# Side-chain swaps in a nanobody designed against ribosomal protein L14e

The target was a Brassicaceae protein containing a ribosomal protein L14e domain, and the sequence used may represent just one domain.

Target sequence: MGFKRYVEIGRVALVNYGEDHGKLVVIVDVVDQNRALVDAPDMERIQMNFKRLSLTDIVIDINRVPKKKALIEAMEKAGECCVM

Starting nanobody (VHH): EVQLVESGGGLVQPGGSLRLSCTTSTSLSKINAMGWYRQAPGKQRELVASILSNGNTNYADSMKGRFTISRDNARNTVFLEMNNLTTEDTAVYYCNARESSLSRPSIDYWGQGTQVTVSS

Structure prediction before any mutation:
């Protein structure tokens, strides 16, 4: 099975820099060529330059710009899945 | 639950070098970021360096070129090599491990700290 890592809605990424470095976030929107809107349970939803992110193989099933509760539920379901 | 044990601190002359070590009770492959923070008397704890599970590193601007973070997965150990030390580097250095998952908020674990003193 081949994996290709694109910037897309639901893509899980690792934050490379800043106060949130080492945290997993989910791309919930693509703002422009350089920036995504990211979110996670323990941070505020913020815009972040793609250079500050390392994409993972994990993509979760969400709508664009979901409400925080819906995002958390989707992340919990994906975290319960044992394989990536 | 993740236990961190720092070592390698001590007294050193200005211009000298030290190597700090931090050994974890769990596999480094389960930890998203390992890092070193320091706190000097009367100051807030500040990031010195961190290394992510993917190998990417972060350094505070004031440490650039002088400090190097690295890791040894076989020993579950993270190192901080400190060169060209000055009295301003005197502080307690803390090891940090950050676990992050899809199903839970991130958790930071801290060591007890190791004293580094730079004095002529």
């Amino acid at each position: 099975m081949g994996f290709k890592r694109y910037v897309e809605i639901g893509r899980v990424a690792l934050v490379n820099y800043g106060e949130d470095h080492g945290k997993l976030v989910v791309i919930v929107d693509v703002v422009d060529q350089n920036r995504a809107l990211v979110d996670a349970p323990d941070m505020e939803r913020i815009q972040m330059n793609f250079k500050r992110l390392s994409l993972t193989d994990i993509v979760i099933d969400i709508n664009r710009v979901p409400k925080k509760k819906a995002l958390i539920e989707a992340m919990e379901k994906a975290g319960e899945c044992c394989v990536m | 639950e993740v236990q961190l044990v720092e070592s390698g601190g001590g007294l050193v002359q200005p211009g000298g070098s030290l190597r700090l070590s931090c050994t974890t009770s769990t596999s480094l492959s389960k930890i998203n970021a390992m890092g070193w923070y320091r706190q000097a008397p009367g100051k807030q704890r500040e990031l010195v360096a961190s290394i992510l599970s993917n190998g990417n590193t972060n350094y505070a601007d004031s440490m650039k070129g002088r400090f190097t973070i690295s890791r040894d997965n076989a020993r579950n150990t993270v190192f901080l090599e400190m060169n060209n030390l000055t009295t301003e580097d005197t502080a307690v250095y803390y090891c940090n491990a950050r676990e992050s998952s899809l199903s839970r908020p991130s958790i930071d674990y801290w060591g007890q700290g190791t004293q580094v003193t730079v004095s002529s």

The site combined a loop running from target Asn16 to His21, the neighboring strands, a loop bearing Asp42, and a nonpolar patch formed by Val12, Ile58 and helix residues Met75, Ala78 and Gly79. The nanobody approached it mainly through its CDR2 and CDR3 loops. Numbering is sequential along each chain and follows no antibody scheme.

All structures and binding effects were computed, not measured, and may be mistaken. Each round made one or more swaps in the working design, the best nanobody up to that point, and was compared with it.

## 1. Asn56→Ile

Binder Asn56, in CDR2, hydrogen-bonded to target Asn16 and Ser54. With isoleucine there, predicted affinity rose, and the variant became the working design. Ile56 packed against target Asn16 and Tyr17. Covering that surface probably paid more than polar bonds that had to compete with water.

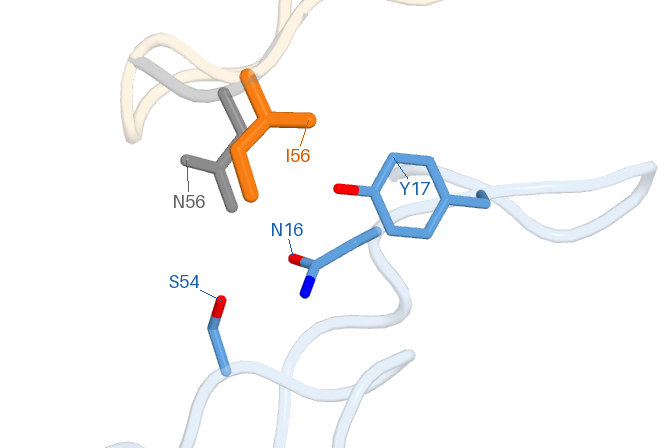
Asn56→Ile beside target Asn16, Tyr17 and Ser54, with the old side chain gray, the new one orange and target residues blue. The close-ups each come from a single predicted structure, whose polar contacts are dashed; the description keeps to bonds found in a majority of the models.

## 2. Ser50→Tyr, Leu102→Asp, Ser103→Thr and Arg104→Tyr

Ser50, in CDR2, hydrogen-bonded to target His21. In CDR3, Leu102 filled the nonpolar patch, Ser103 grazed the helix and Arg104 had no consistent partner. The variant ranked far worse and was dropped. It could not be placed reliably on the target. Burying charged Asp102 in the patch was a plausible cause, as was crowding by Tyr50, but neither was tested alone.

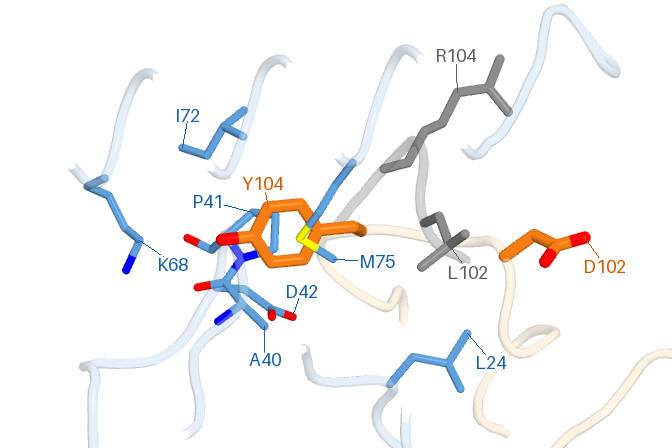
Leu102→Asp and Arg104→Tyr overlaid on the working design's pose, with target residues including Leu24, Asp42 and Met75.

## 3. Arg98→Ser

Arg98, in CDR3, hydrogen-bonded to the backbone of target Glu19 and His21 and lay against Gly22 and Lys23. Computed binding went down, so arginine stayed. Ser98 made no lasting contact, and binder Asn32, Leu47 and Ser100 also lost packing. Serine was presumably too short to reach the loop's backbone oxygens.

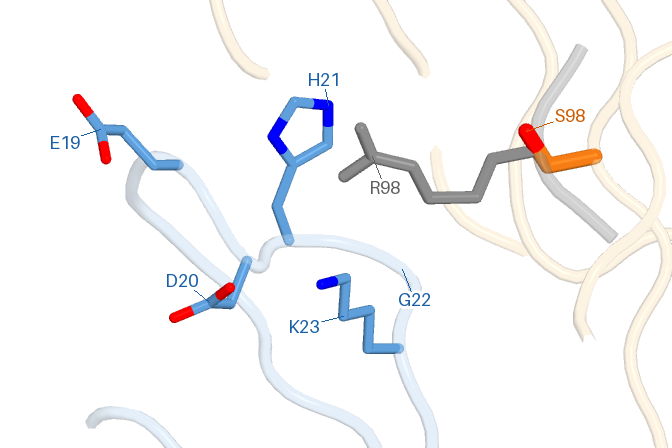
Arg98→Ser beside target residues Glu19 through Lys23.

## 4. Asn32→Thr, Ser53→Ile, Asn58→Gln and Leu102→Phe

Asn32, in CDR1, touched target Leu14 and Gly22. In CDR2, Ser53 skimmed Leu14, while Asn58 bonded to the target's Asn16 backbone and packed against Tyr17. Leu102 occupied the nonpolar patch. The combination ranked better and became the working design.

Thr32 gained a hydrogen bond to the target's Gly22 backbone, and the longer Gln58 bonded to His21 and the Gly18 backbone. Phe102 extended its coverage to target Ile60, while Ile53 remained peripheral. New hydrogen bonds or fuller packing could have helped, but the contributions were not separable here.

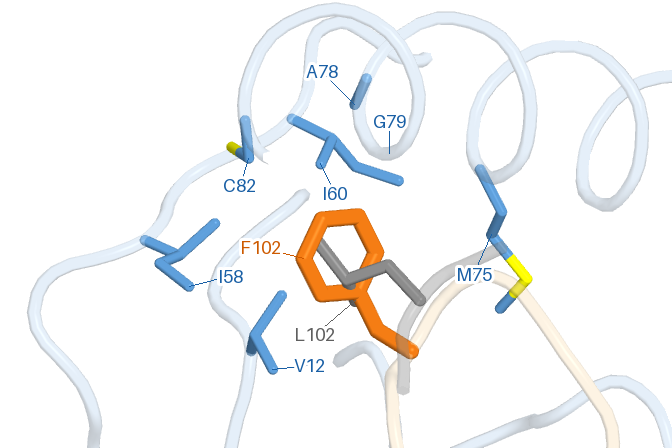
Leu102→Phe among target Val12, Ile58, Ile60, Met75, Ala78 and Gly79.

## 5. Ser50→Thr, Arg98→Asn, Ser100→Arg and Ser106→Pro

Ser50 and Arg98 held the target loop around His21. In CDR3, Ser100 bonded to the target's Leu24 backbone and Ser106 to Asp42, and both touched Lys23. This variant was predicted to bind far worse and was discarded. No credible binding arrangement emerged. Several hydrogen bonds were probably lost together, since asparagine lacks arginine's reach and proline has no backbone NH to donate.

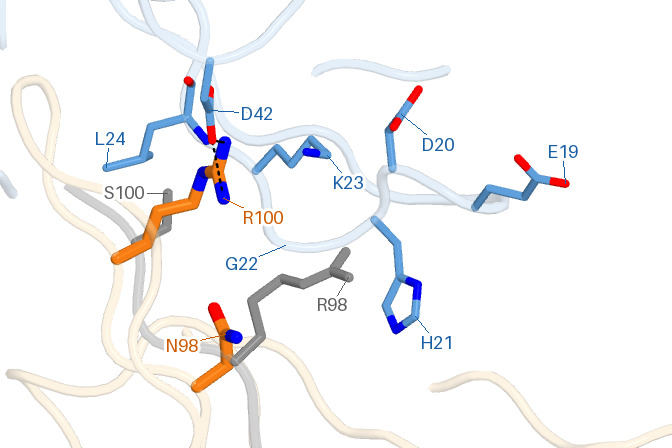
Ser100→Arg and Arg98→Asn with target Glu19 through Leu24 and Asp42.

## 6. Arg98→Ile

This swap replaced the binder's link to the backbone of target Glu19 and His21 with a branched hydrocarbon. Predicted affinity fell sharply, and Arg98 was retained. The nanobody adopted a different pose, with Ile98 against target Leu14, His21 and Gly22. Arginine's hydrogen bonds therefore seemed to help set the orientation.

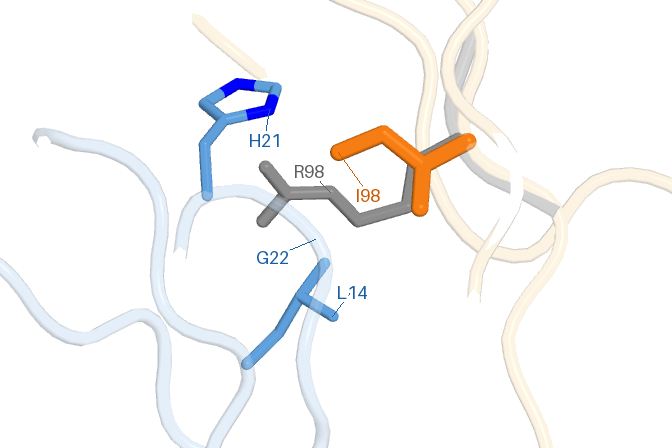
Arg98→Ile near target Leu14, His21 and Gly22, with the earlier binder overlaid on the variant's pose.

## 7. Gln58→Asp and Ser100→Asn

Gln58 contacted target Tyr17, Gly18 and His21, while Ser100 packed on Lys23 and bonded to the Leu24 backbone. The pair ranked far worse and was set aside. Asp58 hardly reached the loop, although Asn100 kept serine's contacts and added a bond to the target's Gly22 backbone. That pattern pointed tentatively to Asp58, a short, negative side chain facing a loop that already carried Glu19 and Asp20.

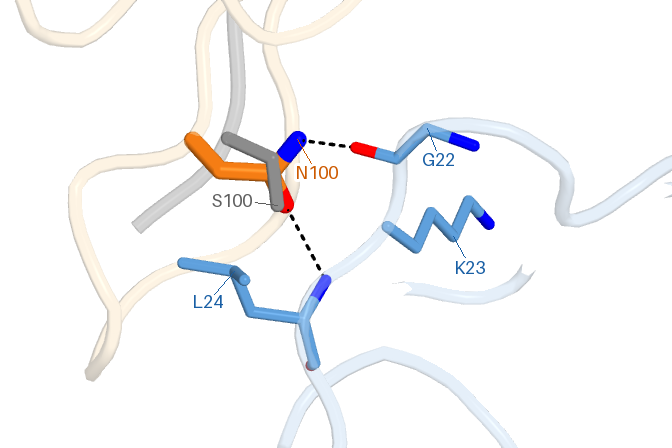
Ser100→Asn beside target Gly22, Lys23 and Leu24.

## 8. Ser101→Gln

Ser101, in CDR3, only brushed target Leu24. Computed binding was essentially unchanged, and serine stayed. Gln101 was just as loosely engaged, suggesting that the extra length found nothing useful to hold.

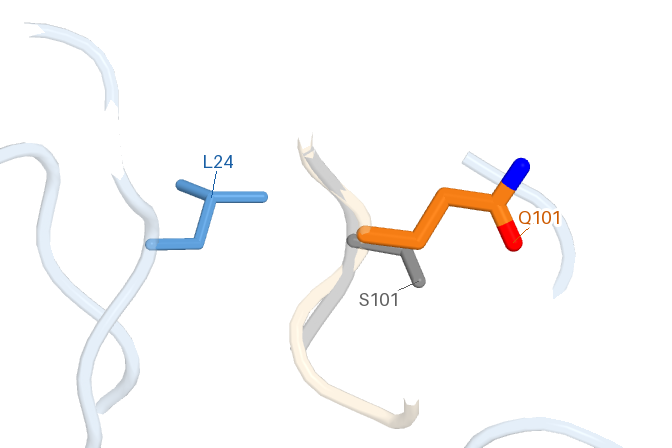
Ser101→Gln near target Leu24.

## 9. Ile56→Leu

Binder Ile56 rested against target Asn16 and Tyr17. The leucine variant ranked about the same and was not adopted. Leu56 covered the same residues, so nonpolar bulk appeared to matter more than branching.

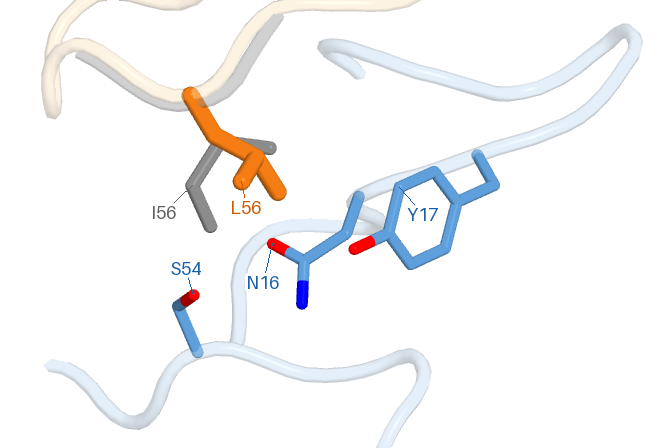
Ile56→Leu beside target Asn16, Tyr17 and Ser54.

## 10. Gln58→Asn and Phe102→Leu

These swaps restored starting residues where Gln58 bonded to target Gly18 and His21 and Phe102 filled the nonpolar patch. Predicted affinity held roughly steady, leaving the working design unchanged. Asn58 returned to the target's Asn16 backbone, and Leu102 no longer reached Ile60. Unless these effects cancelled, the gain in round 4 may have owed more to Thr32, Ile53 or both.

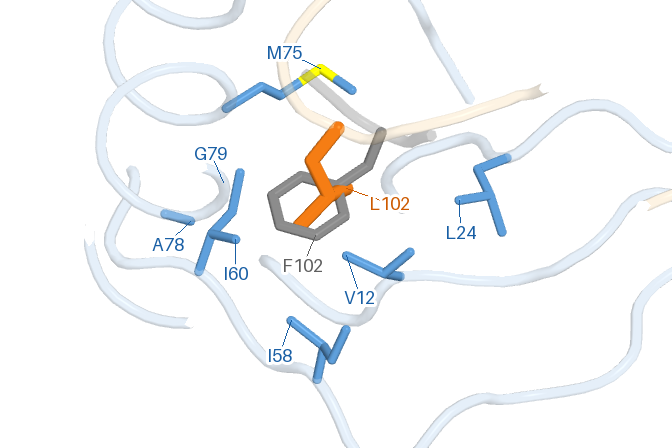
Phe102→Leu among target Val12, Leu24, Ile58, Ile60 and Met75.

## 11. Ser100→Ile and Ser106→Arg

Both binder serines touched target Lys23, with Ser100 bonding to the Leu24 backbone and Ser106 to Asp42. Computed binding went down, and neither swap was kept. Arg106 formed a salt bridge with target Asp20 and kept its backbone bond to Asp42. However, Ile100 lost serine's hydrogen bond, and binder Arg98 lost its packing. The exposed charge pair apparently did not repay those losses.

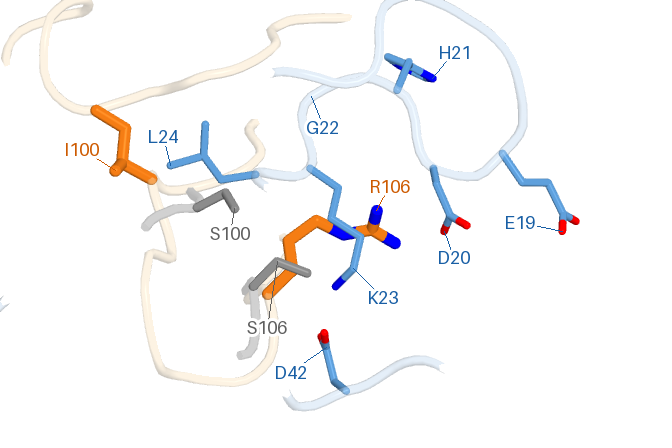
Ser106→Arg and Ser100→Ile with target Glu19 through Leu24 and Asp42.

## 12. Ser50→Asp and Ser106→Thr

Ser50 bonded to and packed against target His21, while Ser106 contacted Lys23 and Asp42. The variant was predicted to bind worse and was dropped. Asp50 preserved the histidine contacts, but Thr106 retained only the backbone bond to Asp42, and binder Gln58, Arg98 and Pro105 lost some packing. Either those losses or the cost of partly burying Asp50 could have been responsible.

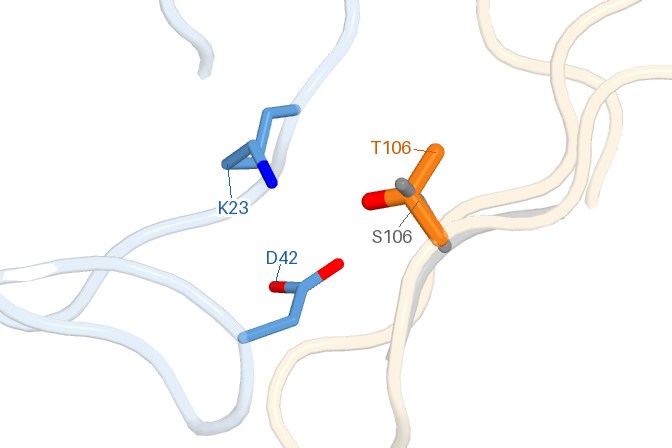
Ser106→Thr beside target Lys23 and Asp42.

## 13. Thr57→Leu

Thr57, in CDR2, had only marginal contact with target Tyr17. The ranking barely moved, so threonine remained. Leu57 was equally distant, and added hydrocarbon presumably offered little with no surface to cover.

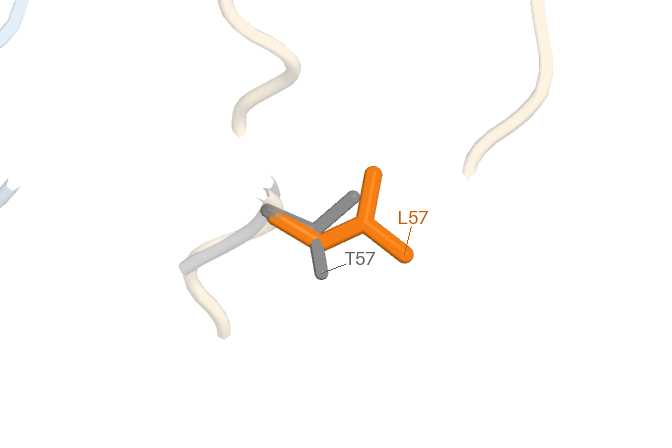
Thr57→Leu, with no target residue near enough to be drawn.

## 14. Leu52→Asp and Ser106→Thr

Leu52, in CDR2, packed against target Leu14, Asn16 and His21, and Ser106 contacted Lys23 and Asp42. Predicted affinity rose, and both swaps entered the working design.

Asp52 hydrogen-bonded to target His21 while still touching Leu14. The backbone of binder Ile56 also bonded to His21, though its side chain left Tyr17 and binder Asn54 lost its bond to target Ser54. Thr106 bonded to Lys23 and kept the backbone link to Asp42. Because Thr106 had also appeared in the lower-ranked variant of round 12, a better polar fit around His21 was the likelier explanation, although Asp52 was never introduced alone.

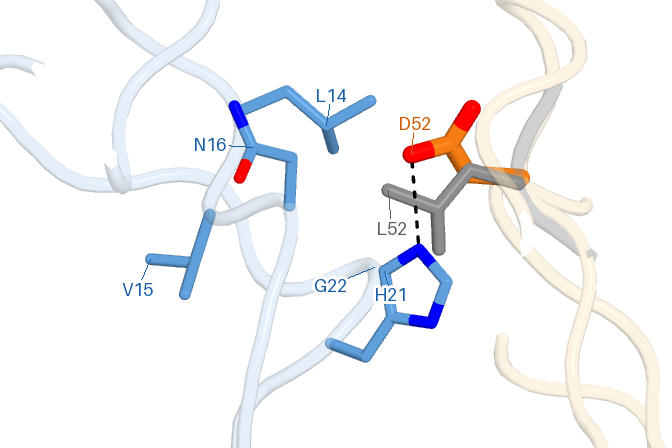
Leu52→Asp beside target Leu14, Val15, Asn16, His21 and Gly22.

## 15. Arg98→Phe

Binder Arg98 still bonded to the backbone of target Glu19 and His21 and touched Gly22. With phenylalanine, computed binding went down steeply, and arginine was kept. Phe98 packed along target His21, Gly22 and Lys23 but could donate no side-chain hydrogen bonds. As with isoleucine, packing seemed a poor substitute for a long, positive donor beside this acidic loop.

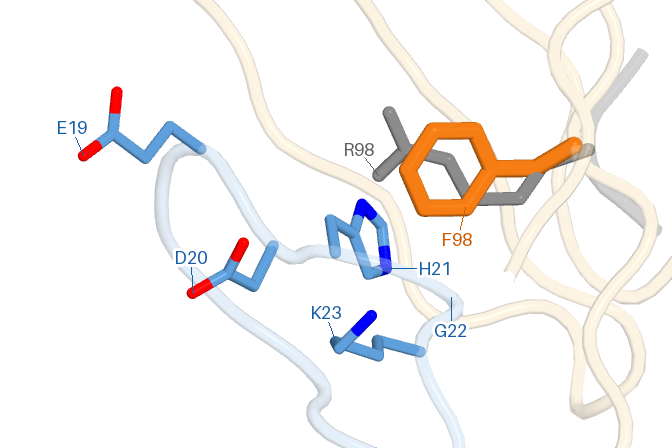
Arg98→Phe beside target residues Glu19 through Lys23.

## 16. Ser100→Val and Thr106→Ser

Ser100 bonded to the target's Leu24 backbone and touched Lys23, while Thr106 bonded to Lys23 and Asp42. The variant ranked far worse and was not carried forward. Its position on the target could not be modelled with confidence. Earlier working designs had accommodated Ser106, so suspicion fell on Val100, which, like Ile100, was branched and lacked a hydroxyl.

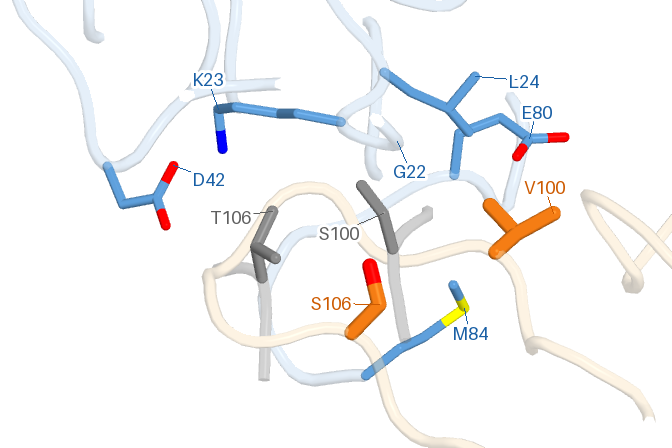
Ser100→Val and Thr106→Ser with target residues including Gly22, Lys23, Leu24 and Asp42.

## 17. Phe102→Tyr

Binder Phe102 lay in the nonpolar patch between target Val12, Ile58, Ile60 and the helix. Tyrosine was predicted to bind about equally well, and phenylalanine stayed. Tyr102 preserved the packing and added a hydrogen bond to the target's Ala78 backbone, which may only have offset the cost of taking its hydroxyl out of water.

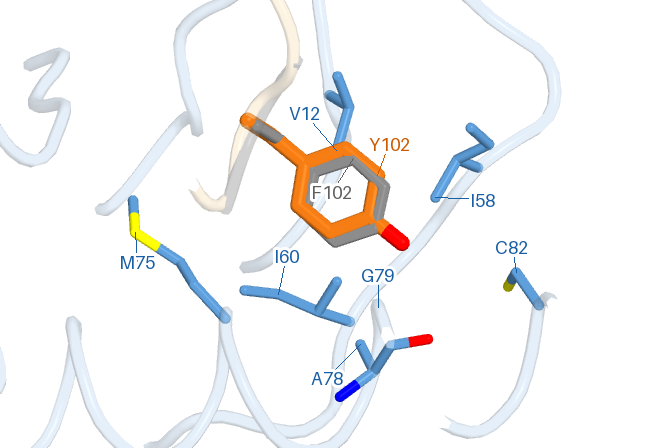
Phe102→Tyr among target Val12, Ile58, Ile60, Met75, Ala78 and Gly79.

## 18. Thr32→Asp

Binder Thr32 touched target Leu14 and Gly22 and bonded to the Gly22 backbone. Predicted affinity showed no clear change, and Thr32 remained. Asp32 kept only the packing on Gly22. The lost contacts did not explain the even result, though they may simply have contributed little.

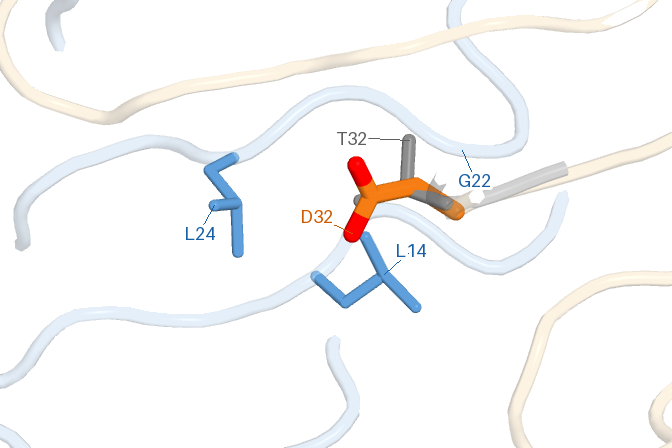
Thr32→Asp near target Leu14, Gly22 and Leu24.

## 19. Asp52→Gln and Ser101→Leu

Asp52 bonded to target His21 and touched Leu14, whereas Ser101 grazed Leu24. The variant was predicted to bind far worse, and the working design stood. Gln52 bonded instead to the backbone of target Val15 and Asn16, and binder Ile56 also lost its bond to His21. Leu101 made little contact. Disruption around the histidine was the more likely cause, but an effect of Leu101 could not be excluded.

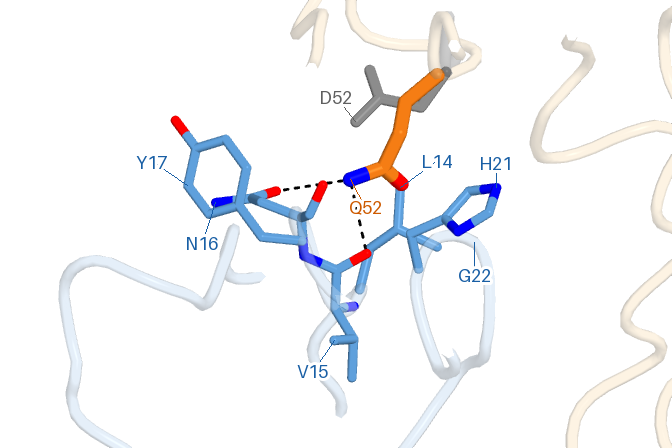
Asp52→Gln beside target Leu14 through Tyr17, His21 and Gly22.

## The final design

The best design overall came from round 14 and carried Asn32→Thr, Leu52→Asp, Ser53→Ile, Asn56→Ile, Asn58→Gln, Leu102→Phe and Ser106→Thr. It ranked far better than the starting nanobody, and its interface was predicted with moderate confidence.

Final nanobody: EVQLVESGGGLVQPGGSLRLSCTTSTSLSKITAMGWYRQAPGKQRELVASIDINGITQYADSMKGRFTISRDNARNTVFLEMNNLTTEDTAVYYCNARESSFSRPTIDYWGQGTQVTVSS

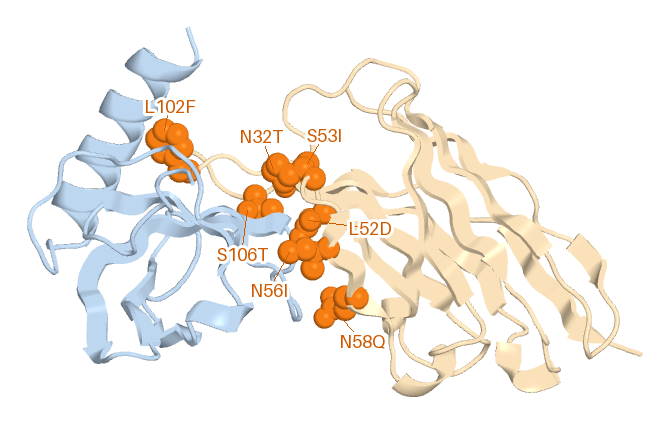
The final complex, with the target pale blue, the binder pale orange and side chains that differ from the start as orange spheres.

## What the predictions favored

The predictions favored a binder that hydrogen-bonded to the target loop around His21. The clearest requirement was binder Arg98, reaching the Glu19 and His21 backbone, since serine, isoleucine and phenylalanine each ranked lower. Ser50 and Asp52 supplied short polar partners for His21, and a neutral amide, glutamine or asparagine, suited binder position 58.

Along the target's Lys23, Leu24 and Asp42, the preferred designs used small hydroxyl side chains: serine at binder position 100 and serine or threonine at 106. Hydrophobic bulk was favored at position 56, where isoleucine or leucine covered target Asn16, and at 102, where leucine, phenylalanine or tyrosine filled the nonpolar patch. Binder positions 32, 57 and 101 each tolerated the single swap tested.

The predictions argued most directly against replacing Arg98. With less certainty, because these swaps came in combinations, they also disfavored aspartate at binder positions 50, 58 and 102, glutamine at 52, and branched nonpolar residues at 100.